# Side-chain replacements in a nanobody directed at FtsK

This site on the DNA translocase FtsK from Bacillota asks a binder to satisfy several kinds of chemistry at once: a helical face mixes aromatic rings with charged side chains, and a neighboring strand offers backbone hydrogen bonds. All structures and binding outcomes described here are computed, not measured.

Target sequence: MFIFFKRRFWNSGILDETFKSFCIGANVESAVVGTSITKYEIKLATGTKVSRVVNLSDDLALALAAKDTRIEAPIPGKSLVGVDIPNA

Starting nanobody (VHH): EVQLVESGGGLVQPGGSLRLSCTASGMISSISIMGWYRQAPGNQRELAATIRSSGSTYYADSVKGRFTISRDKNTVYLQMNSLKPEDTAVYYCHLMTPVGPRRLRSYWGQGTQVTVSS

The two are predicted to dock like this:
């Protein structure tokens, strides 16, 4: 369990910096770590439109050097946006 | 419930130093990341520095060489030297830690004001 999380802590700060570079008020609130994909659950600052994050999917993939990123917005029952990023 | 309490903020002249501290109370995993974010008025919250439970550190370019993050168990420190007016912000302690078999969660402090002004 702990070794698994060690290898996965890497991405939260990079995501936060990436959002900042695109002038999106957002931070990682939580993550669900899978075997192939980690889902990051992103809290948007008040007044930030979900569409701004969705419209950046290709830019996010490029900035994160990920071949494929998927955005789920909004996550049902939460004021959060999901971003699926393949594990390295 | 995990709670983060920051201290050490204040008013300082340019070129001065401050040391922030933050303690996480409650049950946290021995595998975690702690760090400091900051938010100036009218700006988005941005990362300043992080430190893993392993001791590995990361610094934003804007603070490299001036800020030093350190950690003792559940307490994280930020030594801020050569402070500039652009460092003026509310500084937030941050923790990301396991809370379930595959789930990580972020926790935030209430913030401590740092003001760098003559």

Residues are numbered sequentially along each chain, not by an antibody scheme. Every replacement is made in the nanobody's working design, the best sequence so far, and FtsK residues are marked as the target's.

(1) S106G removes a CDR3 side chain that rests against target E29 and hydrogen-bonds to the backbone of target V28. The sequence containing it is predicted to bind far more loosely, and no reliable pose emerges. Serine also pairs its backbone with target E29, so glycine probably both forfeits a hydrogen bond and loosens that pairing.

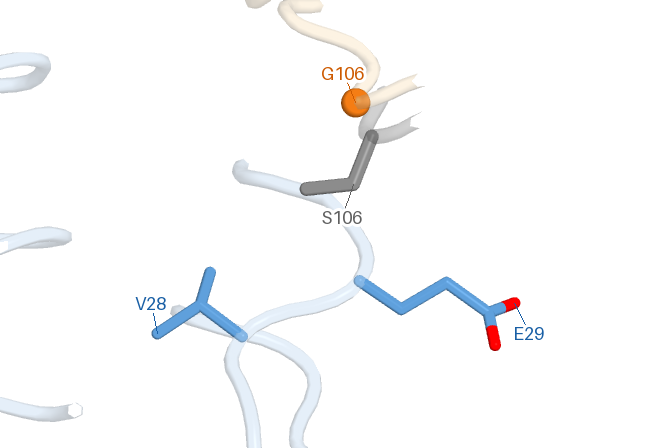
S106G beside target V28 and E29, with the old side chain gray, the new one orange and target residues blue. The close-ups each come from a single predicted structure, whose polar contacts are dashed; only those that persist from model to model count as bonds in the text.

(2) R52Y in CDR2 accompanies M96A and R105G in CDR3. R52 lies against target W10, M96 meets target S12, and R105 grazes target E29 and S30. Predicted affinity is greatly reduced. The variant cannot be placed with confidence, and no single replacement can be blamed.

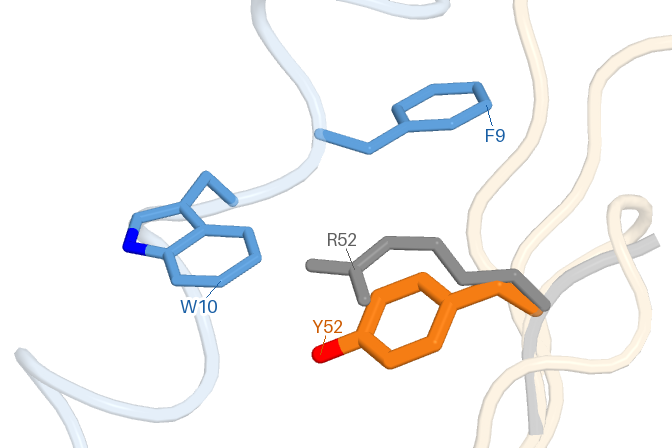
R52Y, laid onto the earlier design's pose, with target F9 and W10.

(3) I31G, P101D and L104S come together. I31 in CDR1 contacts target F2, F5 and F9; in CDR3, P101 brushes target F5, and L104 covers target F5, F9 and A31. Modeled binding is much weaker, with no dependable pose. Stripping hydrophobic cover from the phenylalanines is a plausible cause, although the individual effects are unresolved.

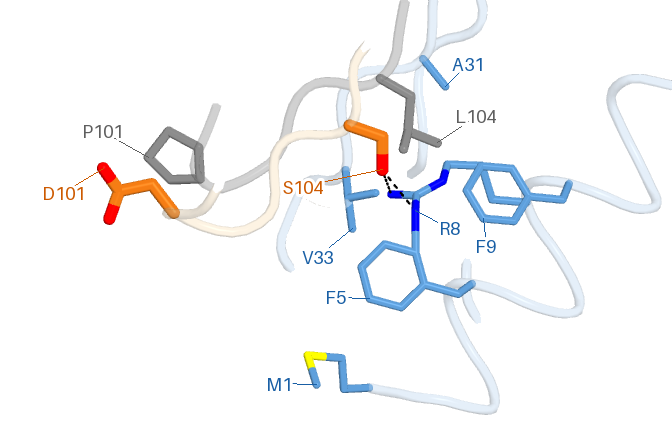
L104S and P101D with target M1, F5, R8, F9, A31 and V33.

(4) R103N replaces a CDR3 arginine that forms a salt bridge with target E41 and a hydrogen bond with target S30, while lying near the like charge of target K78. In the model, it appears to impair binding, and the pose is uncertain. The arginine's attractions probably outweigh any repulsion from the lysine.

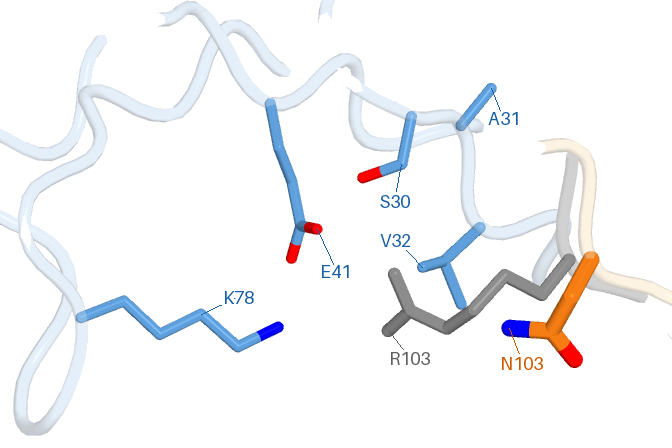
R103N with target S30, A31, V32, E41 and K78.

(5) S29I enlarges a CDR1 residue in glancing contact with target F2. In this variant, the computed interaction is greatly weakened. No trustworthy pose results, and the serine's marginal contact does not explain so large a loss.

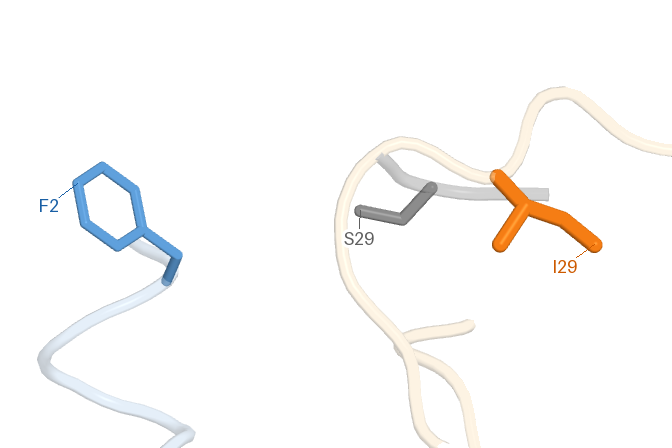
S29I beside target F2.

(6) R102H alters a CDR3 residue that lies along target V33 and pairs with its backbone. This sequence is expected to bind more loosely, and its placement is unresolved. Histidine could make the same backbone bond, so the arginine side chain may contribute through packing or loop shape.

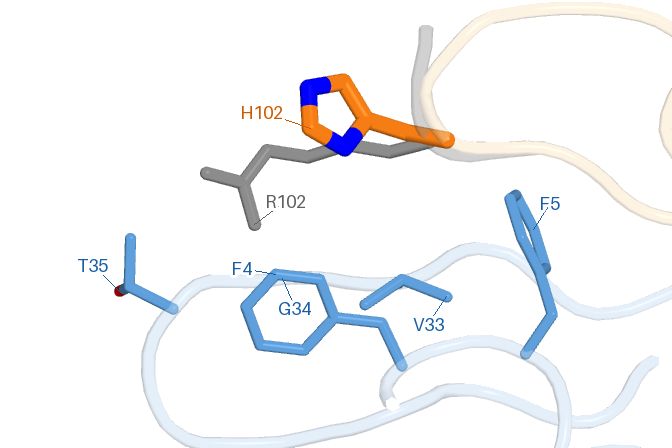
R102H with target F4, F5, V33, G34 and T35.

(7) I33F puts an aromatic ring where a CDR1 isoleucine touches target F9. Predicted affinity is essentially unchanged, and the starting sequence remains the working design. Phenylalanine meets the same target ring, apparently gaining nothing from its extra size.

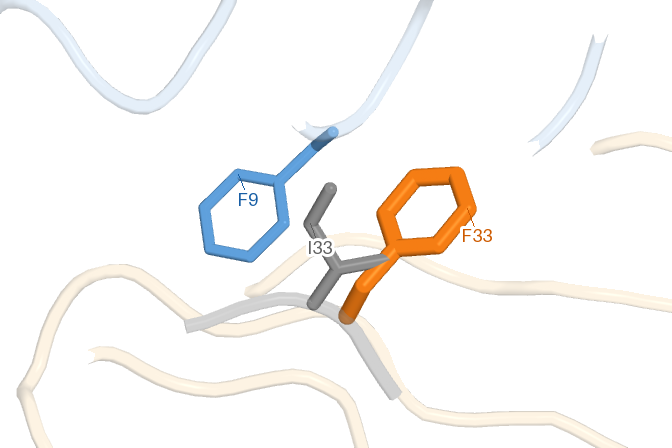
I33F beside target F9.

(8) R52Q and S56D in CDR2 are combined with L104F. Beforehand, R52 contacts target W10, S56 has no steady partner, and L104 covers target F5, F9 and A31. Modeled binding is stronger, and all three replacements enter the working design. Q52 now rests on target K6 and F9, D56 forms a salt bridge with target K6, and F104 additionally reaches target V33, while M96 leaves target S12. The new charge pair is a plausible contributor, but this variant does not isolate it.

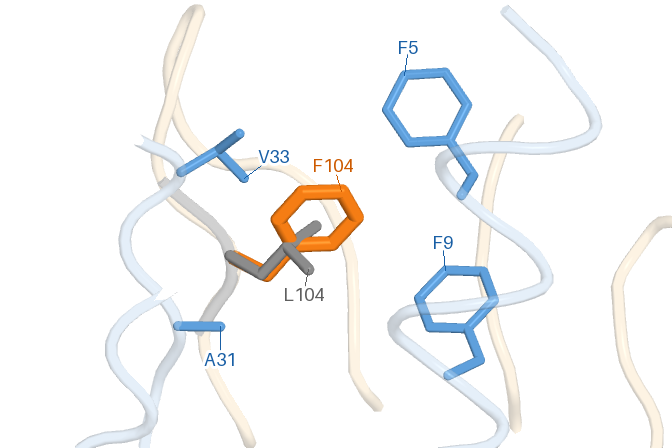
L104F with target F5, F9, A31 and V33.

(9) S54D places an acid at a CDR2 position lying against target F2. In the model, it appears to enhance binding, and it is carried forward. D54 forms a salt bridge with target K6, and M96 regains target S12. A second carboxylate probably complements the lysine's positive charge more fully.

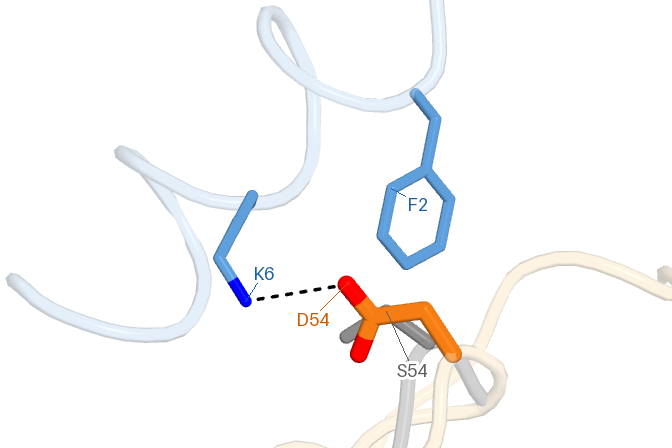
S54D with target F2 and K6.

(10) I33E introduces an acid where isoleucine meets target F9. In this variant, the predicted interaction is greatly weakened. E33 hydrogen-bonds to target S12, and S32, L47 and Q52 gain contacts with target W10, G13 and R8, respectively. However, E33 leaves target F9 and I31 loses target F2, F5 and F9, suggesting that the new contacts poorly repay the lost hydrophobic packing.

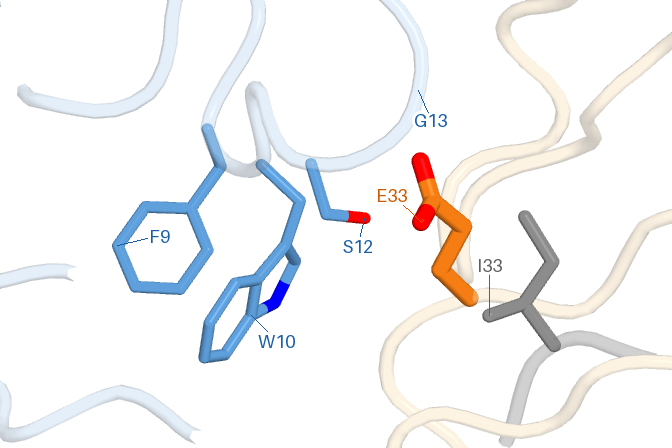
I33E with target F9, W10, S12 and G13.

(11) S53Q, R102L and S106T are made together. S53 in CDR2 has no steady contact, whereas R102 and S106 pair with the backbone at target V33 and E29. The resulting sequence is predicted to bind far more loosely and has no reliable pose. Disturbed strand pairing is possible, but the replacements cannot be judged separately.

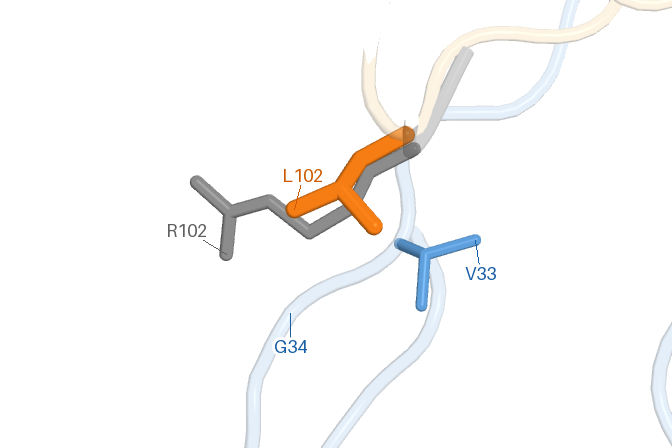
R102L with target V33 and G34.

(12) I33Y exchanges the isoleucine on target F9 for tyrosine. Computed affinity is sharply reduced. Y33 keeps that contact and D56 settles against target K6, but Q52 loses target F9 and framework Q44 loses target G25. Since phenylalanine is tolerated in the starting sequence, the added hydroxyl may be hard to accommodate.

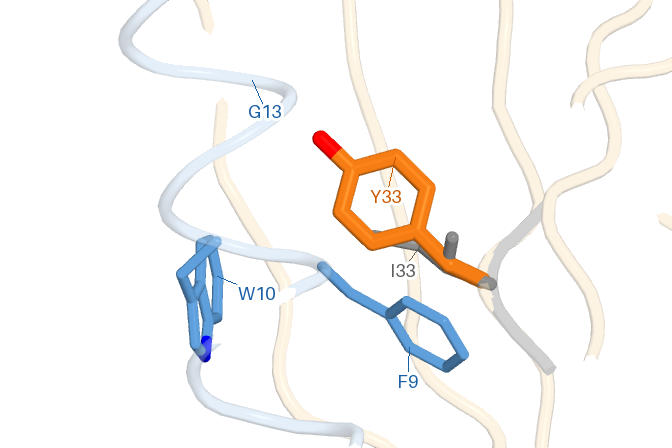
I33Y with target F9, W10 and G13.

(13) S32M lengthens a CDR1 side chain that only skims target F9. Predicted binding is weaker. Methionine makes the same faint contact, so the interface offers no clear explanation.

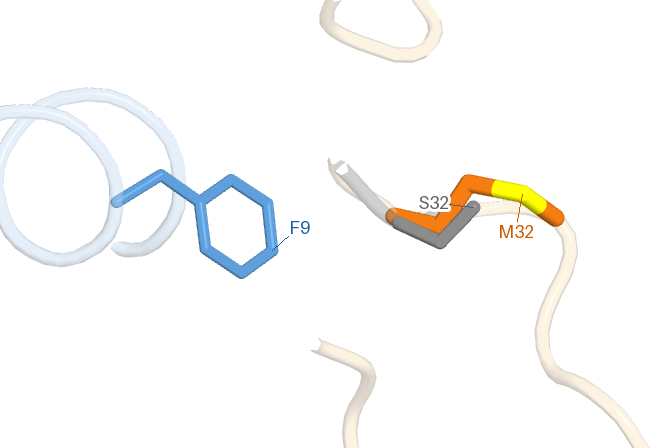
S32M beside target F9.

(14) D54T replaces an aspartate paired with target K6. As modeled, it appears to impair binding. Threonine finds no steady partner, and Q44 loses target G25. Together with variant 9, this suggests that position 54 benefits from a negative charge that neither hydroxyl side chain supplies.

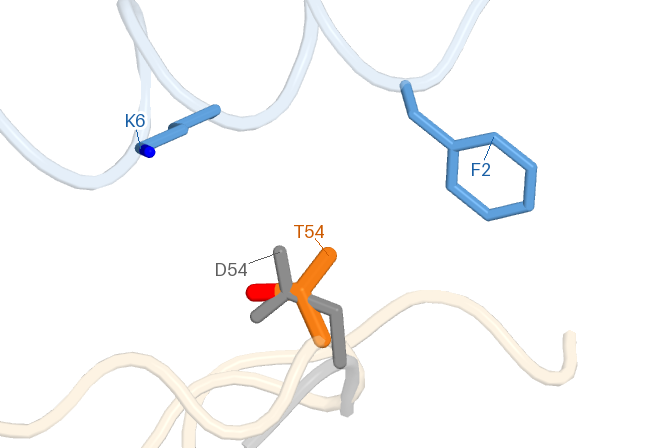
D54T with target F2 and K6.

(15) Q52L substitutes a nonpolar side chain for the amide resting on target K6 and F9. In this variant, the computed interaction is greatly weakened. Leucine keeps both contacts, but I31 loses target F9, and target E17 loses its contact with binder L47 and its hydrogen bond with binder Y58. The branched side chain may disturb how the surrounding surface sits on the helix.

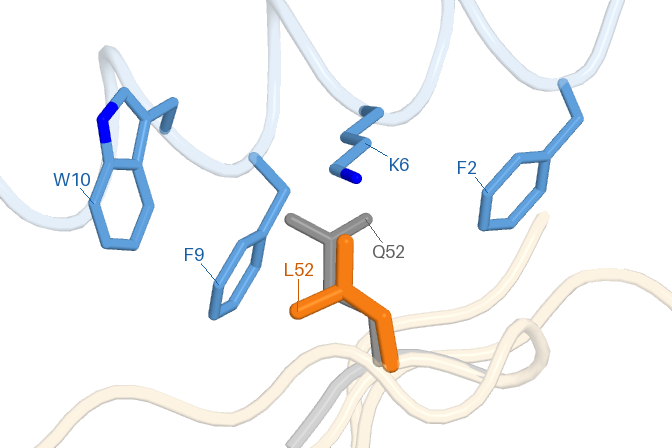
Q52L with target F2, K6, F9 and W10.

(16) I31V, D56H and S106V span all three loops. I31 covers target F2, F5 and F9, D56 pairs with target K6, and S106 hydrogen-bonds to target V28 and E29. This sequence is expected to bind far more loosely. In a shifted pose, V31 merely grazes target F5 and H56 has no steady partner. V106 touches target S12 and V28 and keeps the backbone bond to target E29, but lacks the hydrogen bond to target V28. In the framework, Y37 trades target D16 for F9, and R45 approaches the like charge of target K20. Several of these changes could contribute.

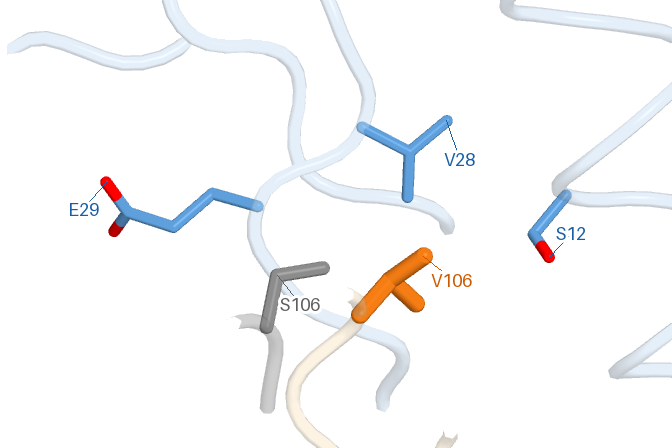
S106V with target S12, V28 and E29.

(17) F104L restores leucine where phenylalanine now contacts target F5, R8, F9 and A31. Predicted affinity is greatly improved, and the variant becomes the working design. Leucine gives up target R8 but retains the other contacts and the backbone bond to target A31. The smaller side chain probably fits more comfortably, which suggests that the gain in variant 8 comes from one or both CDR2 replacements.

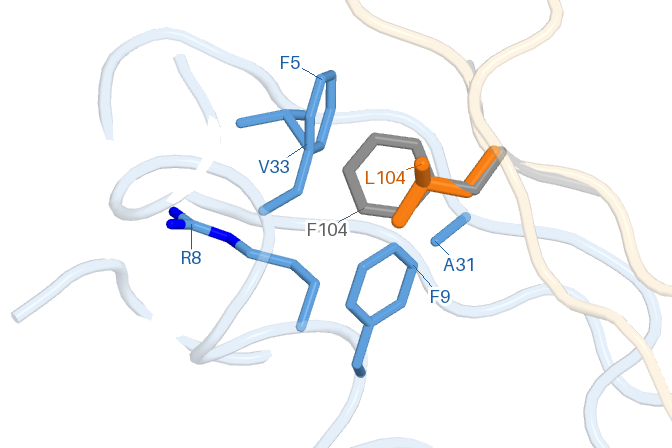
F104L with target F5, R8, F9 and A31.

(18) I33A shortens the side chain lying on target F9. Modeled binding is weaker. Alanine still reaches the ring but presumably covers less of it, and Q44 loses target G25.

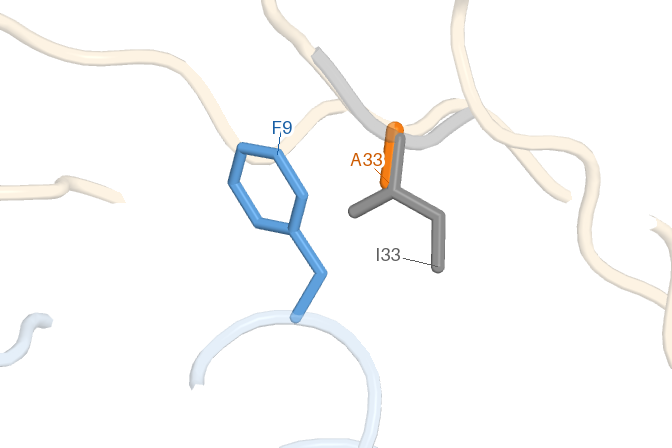
I33A beside target F9.

(19) I33R replaces the same isoleucine on target F9 with a long, basic residue. In the model, it appears to leave binding about the same, and it is not adopted. Arginine lies against target F9 and hydrogen-bonds to its backbone, while Q52 gains target F2. The aliphatic part of arginine may stand in for isoleucine.

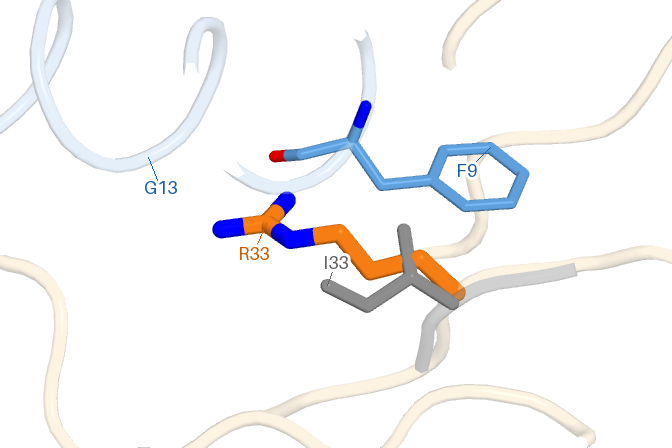
I33R with target F9 and G13.

The best design overall is variant 17, which differs from the start by R52Q, S54D and S56D. It is predicted to bind far more strongly than the starting nanobody, through a confidently modeled interface.

Final sequence: EVQLVESGGGLVQPGGSLRLSCTASGMISSISIMGWYRQAPGNQRELAATIQSDGDTYYADSVKGRFTISRDKNTVYLQMNSLKPEDTAVYYCHLMTPVGPRRLRSYWGQGTQVTVSS

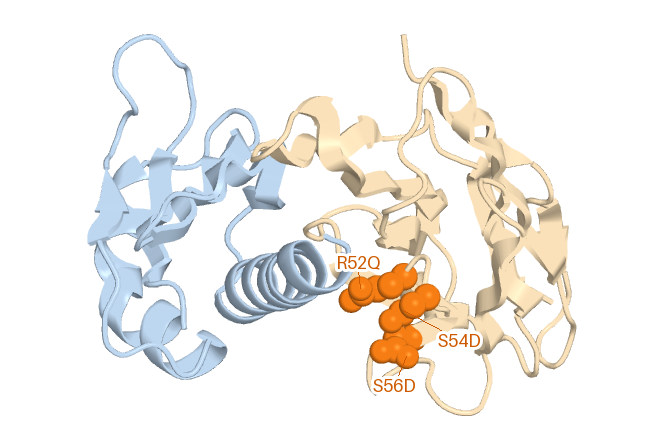
The final complex, with the target pale blue, the binder pale orange and side chains that differ from the start as orange spheres.

The predictions favor a binder that covers target F2, F5 and F9 with aliphatic side chains, notably I31 and L104, with leucine preferred to phenylalanine at 104. Position 33 accepts isoleucine, phenylalanine or arginine against target F9, but fares worse with alanine and much worse with glutamate or tyrosine. In CDR2, the favored arrangement is glutamine rather than leucine at 52, with aspartates at 54 and 56 facing target K6; the evidence for the acid is direct only at 54.

Along the target strand, the predictions favor keeping the backbone pairing of R102, L104 and S106, the salt bridge from R103 to target E41, and the small hydroxyl side chain at 106. Binder Y37, Y58 and E46 add polar contacts to target D16, E17 and K20, respectively, although no variant tests them. Other replacements to avoid on this evidence are isoleucine at 29, methionine at 32, histidine at 102, asparagine at 103 and glycine at 106.